User: The target is an NFACT RNA-binding domain-containing protein from Bacilli.

Target sequence: MASDGKTIILVGRNNLQNDELTFKIAKKDELWFHAKDIPGSHVVITGNLNPSDEVKTDAAELAAYYSKARFSNLVQVDMIEAKKLNKPTGGKPGFVTYTGQKTLRVTPEEEKIKAMKLTD

Starting minibinder: SPEEKENRALLEKAQELVQEAAHALKAVPEAGEGEKPALRKRVDEVYATAIAKLEGIKAIFEGKGADDLAEDIHKKILVVKFLMRQHLAQ

Structure prediction before any mutation:
Amino acid sequence: MASDGKTIILVGRNNLQNDELTFKIAKKDELWFHAKDIPGSHVVITGNLNPSDEVKTDAAELAAYYSKARFSNLVQVDMIEAKKLNKPTGGKPGFVTYTGQKTLRVTPEEEKIKAMKLTD
Amino acid sequence: SPEEKENRALLEKAQELVQEAAHALKAVPEAGEGEKPALRKRVDEVYATAIAKLEGIKAIFEGKGADDLAEDIHKKILVVKFLMRQHLAQ
Repeated sequence: MASDGKTIILVGRNNLQNDELTFKIAKKDELWFHAKDIPGSHVVITGNLNPSDEVKTDAAELAAYYSKARFSNLVQVDMIEAKKLNKPTGGKPGFVTYTGQKTLRVTPEEEKIKAMKLTD
Repeated sequence: SPEEKENRALLEKAQELVQEAAHALKAVPEAGEGEKPALRKRVDEVYATAIAKLEGIKAIFEGKGADDLAEDIHKKILVVKFLMRQHLAQ
């Protein structure tokens, strides 16, 4: 759940879930988030095609928290519509390429992340 | 139009079903250990019911030839199933 108490944000917890989330579940116009240039979870805002800046920030913080930069300040997180993502032929599960993204800078806060979690 | 109003009501109901499933999951991590088995069973029942009702709405849209709306419901079913799989992995 996002900070608005109603928007569902999905987080992939392994490469297979990342692929499923990104290429099977995400609608083409839904926003996808990933920490820039480092290993991390794929994150999708589902069911809300016009999310607020607060909800976008929530999703970006989740992407940062579930990345190798979890404990860093001002983590760069890319945001892009799912339709603009590419899965390279022969690429590993969870590997994508893209251009035309926007980049957010967020610092994940553990207590905020805990309040948003639906599962452990 | 009446058809547009009906479609909107069905889509709102579909989103409510997804929200109900998501909220049921939120209670489990916060519960005491003695309460968790019963809450997990309740979550499973909520999910099974939500999926069944969503399949029903999807079938209604398919019967109308509203394939774009049926696909939207299908994606909602996938969301519910994704959440359920993460719940079962605990």

All structures and binding changes here are computed predictions, not experimental observations.

The first step is Phe82Ile in the binder. What happens?

Advisor: Phe82, on helix 3, rests against target Leu10, Gln17, Leu21 and Ile25. The substitution is predicted to impair binding, so the starting design remains the current lead. The variant cannot be placed reliably, but isoleucine may be too small to cover this largely hydrophobic patch.

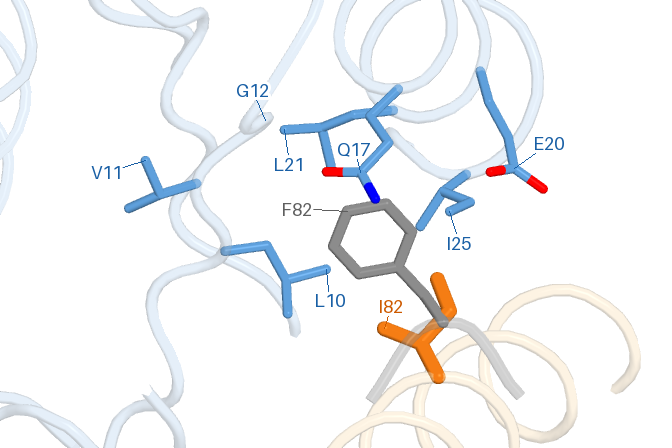
Phe82Ile, with the old side chain in gray, the new one in orange, and target residues including Leu10, Gln17, Leu21 and Ile25 in blue. Here and below, any dashes link polar atoms that lie close in one sampled model; the description keeps to bonds found in a majority of the models.

User: What about Pro29Val?

Advisor: Pro29, on helix 1, only grazes target Leu118. Valine is predicted to improve binding and joins the current lead. It lies against target Leu118 and Thr119, while binder Lys36 gains a salt bridge to target Asp120. Fuller contact with the target's tail probably helps, and removing proline may also relax the helix.

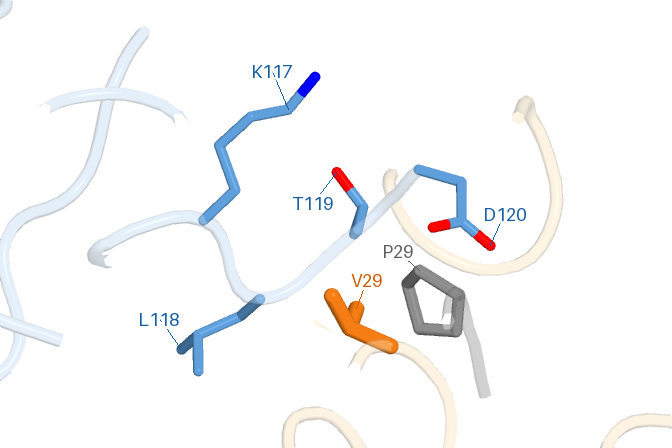
Pro29Val beside target Leu118, Thr119 and Asp120.

User: How does Gln86Ile fare?

Advisor: Gln86, on helix 3, hydrogen-bonds to the target's Gln17 and Val11 backbone. This variant scores below the current lead. Isoleucine touches target Thr119 instead, and binder Phe82 loses contact with target Val11. The likely cost is the hydrogen bonding, which a hydrocarbon side chain cannot supply.

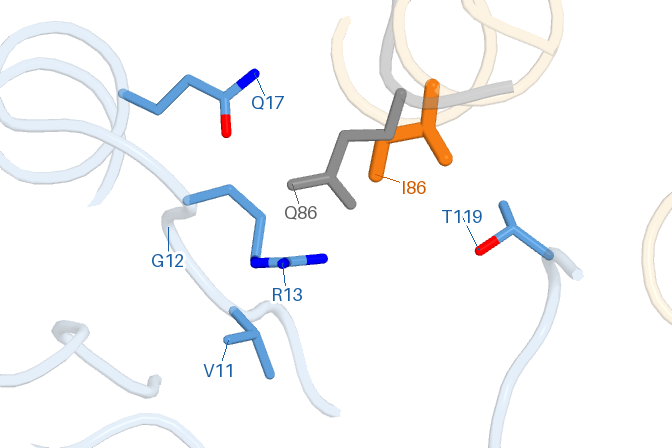
Gln86Ile with target Val11, Gln17 and Thr119.

User: And Leu25Tyr?

Advisor: Leu25, on helix 1, sits against target Leu118. Tyrosine is predicted to diminish binding. It reaches target Leu118 and Thr119, and binder Val18 meets target Ile8, but binder Lys26 loses its contact with target Leu118 and its hydrogen bonds to the target backbone at Ala115 and Lys117. The larger ring may disturb how the tail lies.

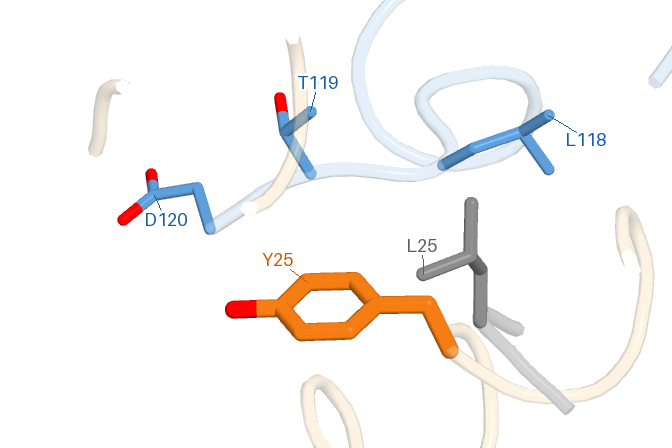
Leu25Tyr near target Leu118, Thr119 and Asp120.

User: What does Gln90Ser do?

Advisor: Gln90, at the binder's C-terminus, touches target Thr119 and hydrogen-bonds to the backbone of target Asp120. Serine is predicted to boost binding, so the current lead now carries Pro29Val + Gln90Ser. Ser90 only brushes those two residues, and the contacts do not explain the gain.

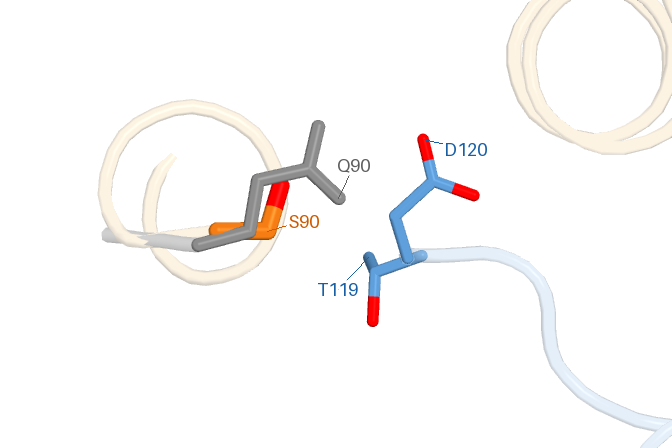
Gln90Ser alongside target Thr119 and Asp120.

User: What comes of Lys36Met?

Advisor: Lys36, on helix 2, forms the salt bridge with target Asp120. The variant scores far below the current lead. Methionine finds no lasting contact with the target. It is similar in length but uncharged, which suggests that the positive charge is what matters.

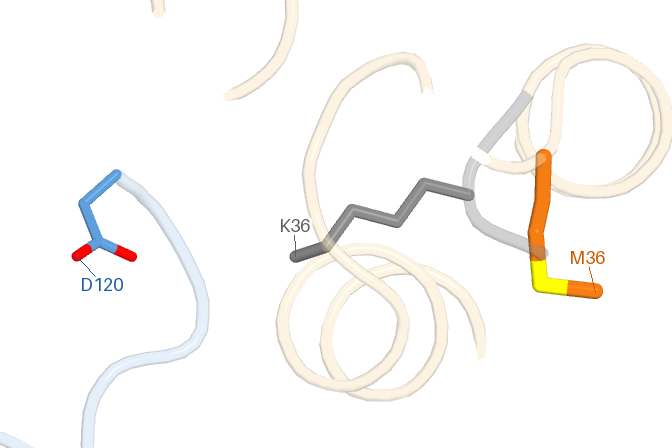
Lys36Met with target Asp120.

User: How about Phe82Gln?

Advisor: In the current lead, Phe82 contacts target Leu10, Val11, Gln17, Leu21 and Ile25. Glutamine is predicted to impair binding severely. No dependable bound arrangement emerges, though a polar amide is plausibly a poor partner for so many nonpolar side chains.

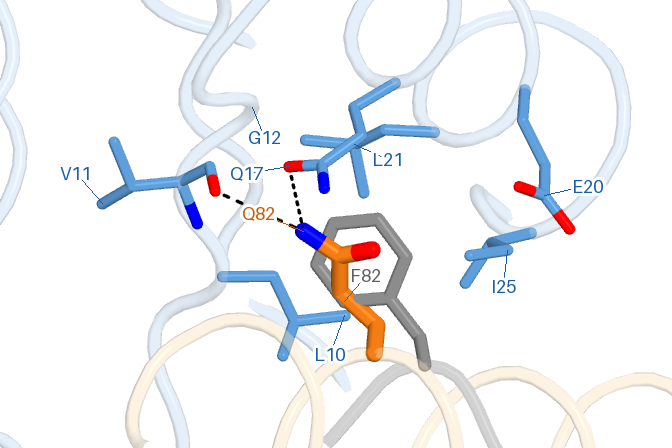
Phe82Gln with target Leu10, Val11, Gln17, Leu21 and Ile25.

User: And Gln86Ser?

Advisor: Gln86 links the target's Val11 backbone and Gln17 through hydrogen bonds. With serine, the design scores below the current lead. Only a faint contact with target Thr119 is left. Serine is polar but probably too short to reach glutamine's partners.

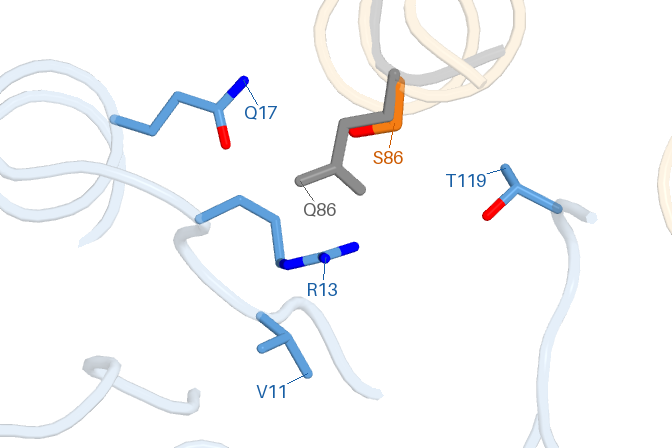
Gln86Ser near target Val11, Gln17 and Thr119.

User: What is the effect of Leu25Val?

Advisor: Leu25 leans on target Leu118. This step is predicted to diminish binding sharply. Valine still touches Leu118, so the contacts alone do not account for the drop. Since tyrosine also falls short, the site may depend on leucine's particular reach and shape, and valine is generally less comfortable in a helix.

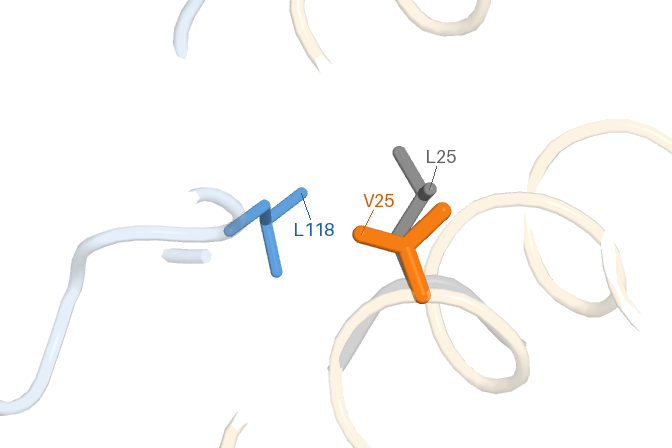
Leu25Val beside target Leu118.

User: What happens with Lys26Phe?

Advisor: Lys26, on helix 1, lies along target Leu118. Phenylalanine is predicted to impair binding. It keeps that contact, but a rigid ring may fit the tail less well than lysine's flexible chain.

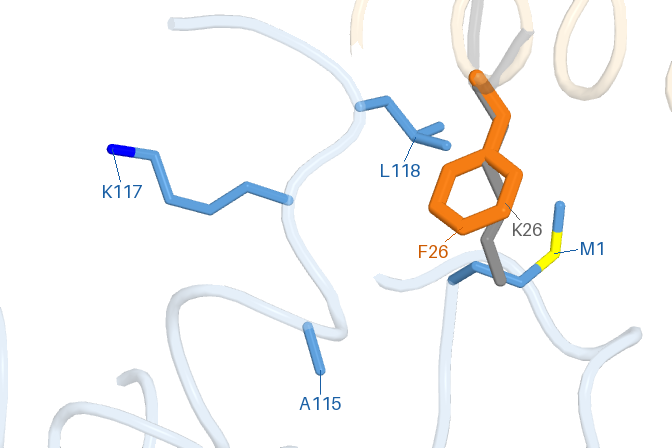
Lys26Phe with target Ala115, Lys117 and Leu118.

User: And Val29Ala?

Advisor: Val29 covers target Leu118 and Thr119. The alanine variant scores below the current lead. It only skims target Lys117 and Leu118, and a new contact between binder Ser90 and target Asp120 apparently does not make up for the lost nonpolar surface. This suggests that valine contributes more than the removal of proline.

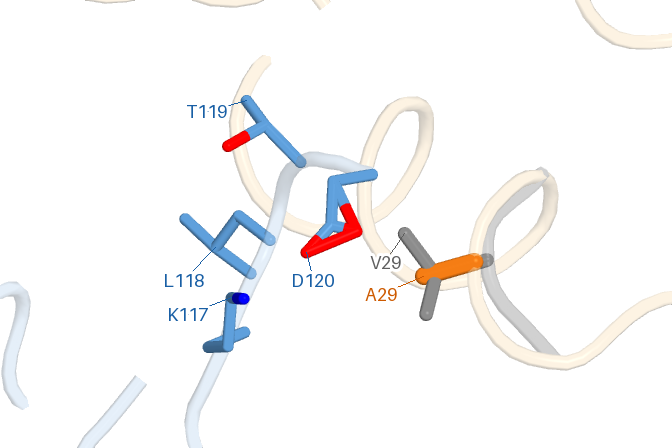
Val29Ala near target Lys117, Leu118 and Thr119.

User: What does Phe82Ile do in the current lead?

Advisor: The Phe82 ring spans target Leu10, Val11, Gln17, Leu21 and Ile25. In this background, isoleucine is predicted to diminish binding greatly. Of those partners it retains only Leu10 and Ile25. Binder Asp72 gains contact with target Lys27, but binder Leu83 parts from target Leu10, and binder Lys75 and Gln86 lose their hydrogen bonds to the target backbone at Lys24 and Val11, respectively. The ring seems to help seat much of helix 3.

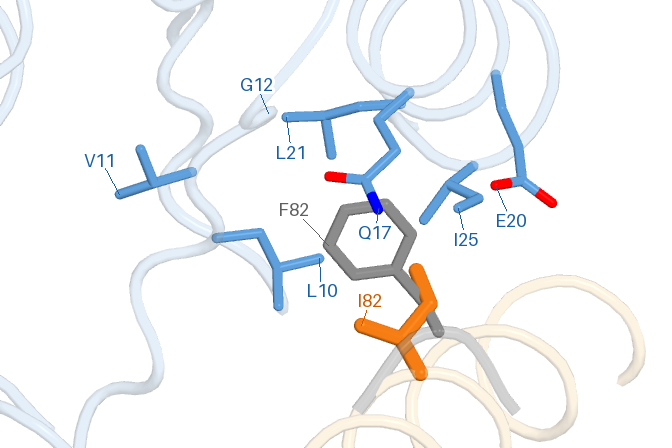
Phe82Ile among target Leu10, Val11, Gln17, Leu21 and Ile25.

User: How does Phe82Glu compare?

Advisor: Phe82 occupies that same patch around target Leu10, Leu21 and Ile25. Glutamate scores far below the current lead, and its placement is uncertain. Burying a charge there is probably costly, and nearby target Glu20 could add repulsion.

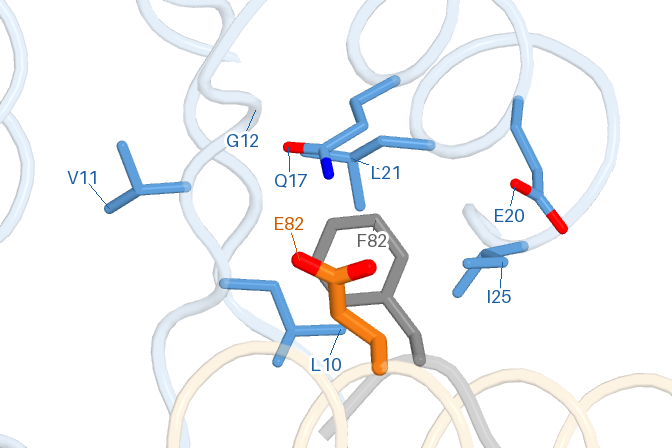
Phe82Glu with target Leu10, Glu20, Leu21 and Ile25.

User: What about Lys26Arg?

Advisor: Lys26 rests on target Leu118. Arginine is predicted to impair binding. It preserves both the charge and that contact, and adds hydrogen bonds to the target backbone at Ala115 and Lys117, so the contacts leave this result unexplained.

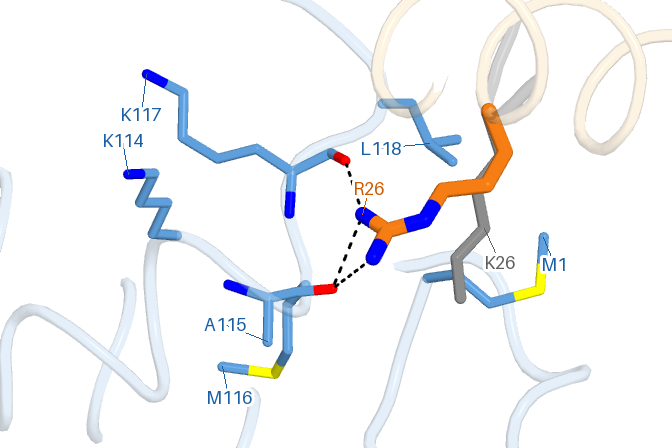
Lys26Arg beside target Ala115, Lys117 and Leu118.

User: And Phe82Lys?

Advisor: The ring being replaced touches target Leu10, Val11, Gln17, Leu21 and Ile25. Lysine is predicted to diminish binding steeply, and the variant has no trustworthy bound position. Both charges fare badly, as do glutamine and isoleucine, which points to loss of the broad hydrophobic ring as the shared cause.

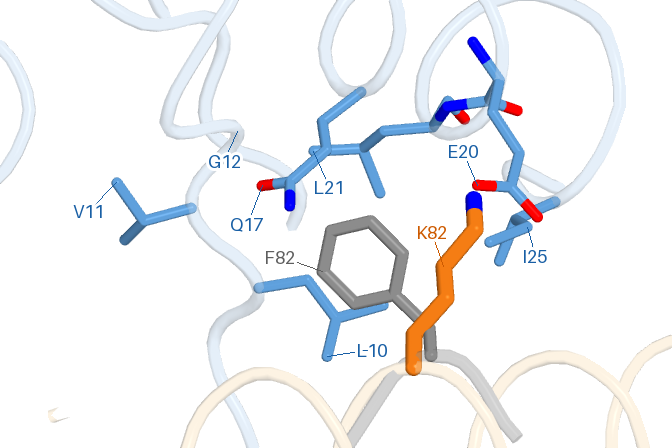
Phe82Lys, overlaid on the earlier design's pose, with target Leu10, Glu20, Leu21 and Ile25.

User: What does Lys26Ser give?

Advisor: Lys26 has target Leu118 as its partner. This step scores below the current lead. Serine hardly reaches Leu118, although binder Ser90 picks up target Asp120. Lost reach may matter, but phenylalanine and arginine keep the contact and also fall short, so the preference seems to be for lysine's long, slender shape.

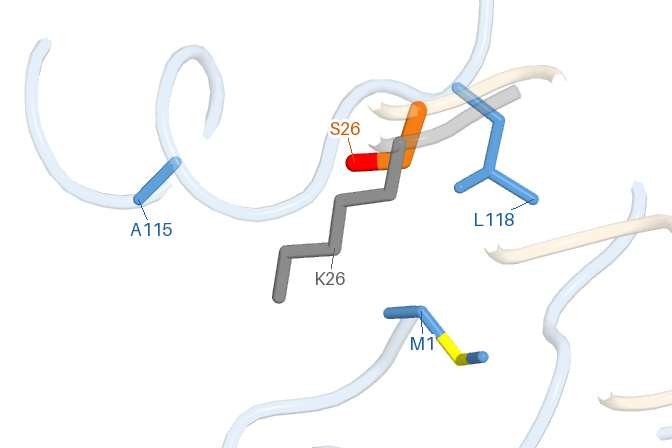
Lys26Ser with target Met1, Ala115 and Leu118.

User: How does Ala21Phe fare?

Advisor: Ala21, on helix 1, has no persistent contact with the target. Phenylalanine is predicted to boost binding strongly and enters the current lead. It has no persistent target contact either, but binder Lys75, Leu83 and Ser90 gain contacts with target Ile25, Leu118 and Asp120, respectively. The effect is probably indirect, perhaps because the ring fills space between the binder's helices and adjusts the binding face.

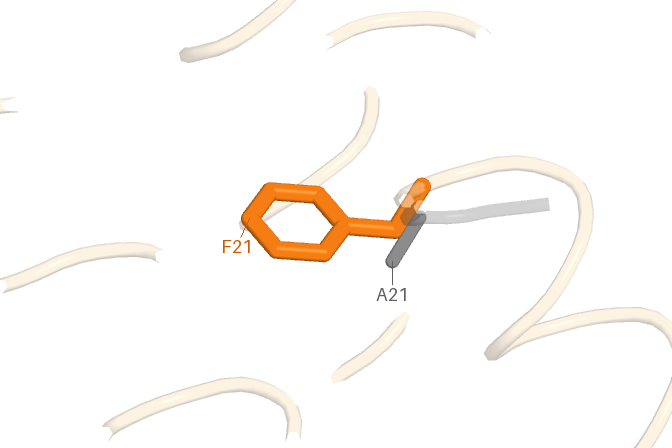
Ala21Phe, with no target residue close enough to be drawn.

User: Which design is best overall?

Advisor: The one carrying Ala21Phe + Pro29Val + Gln90Ser. It scores far above the starting design, and its interface is predicted with confidence.

Final sequence: SPEEKENRALLEKAQELVQEFAHALKAVVEAGEGEKPALRKRVDEVYATAIAKLEGIKAIFEGKGADDLAEDIHKKILVVKFLMRQHLAS

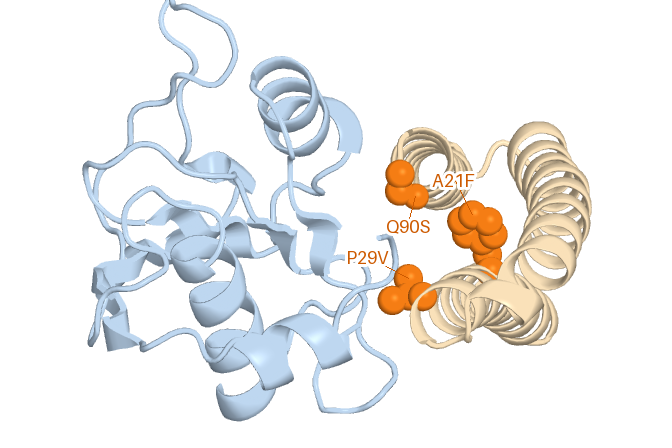
The whole final complex, with the target in pale blue, the binder in pale orange, and the side chains of Ala21Phe + Pro29Val + Gln90Ser as orange spheres.

User: What does this target want from a binder?

Advisor: On helix 3, the predictions favor an aromatic Phe82 over the patch around target Leu10, Leu21 and Ile25, and a long, polar Gln86 that reaches the target's Gln17 and Val11 backbone. Along the target's tail, they favor nonpolar binder Leu25 and Val29, with flexible Lys26, around target Leu118, and a positive binder Lys36 opposite target Asp120. They also favor a small Ser90 at the binder's end and a bulky Phe21 away from direct contact. Salt bridges from binder Asp72 and Arg85 to target Lys27 and Glu20 appear in the modelled interface, but no step tests them.

The predictions argue against smaller, polar or charged residues at binder position 82, short or nonpolar ones at 86, removing the charge at 36, shrinking Val29, resizing Leu25 and replacing Lys26, even with arginine.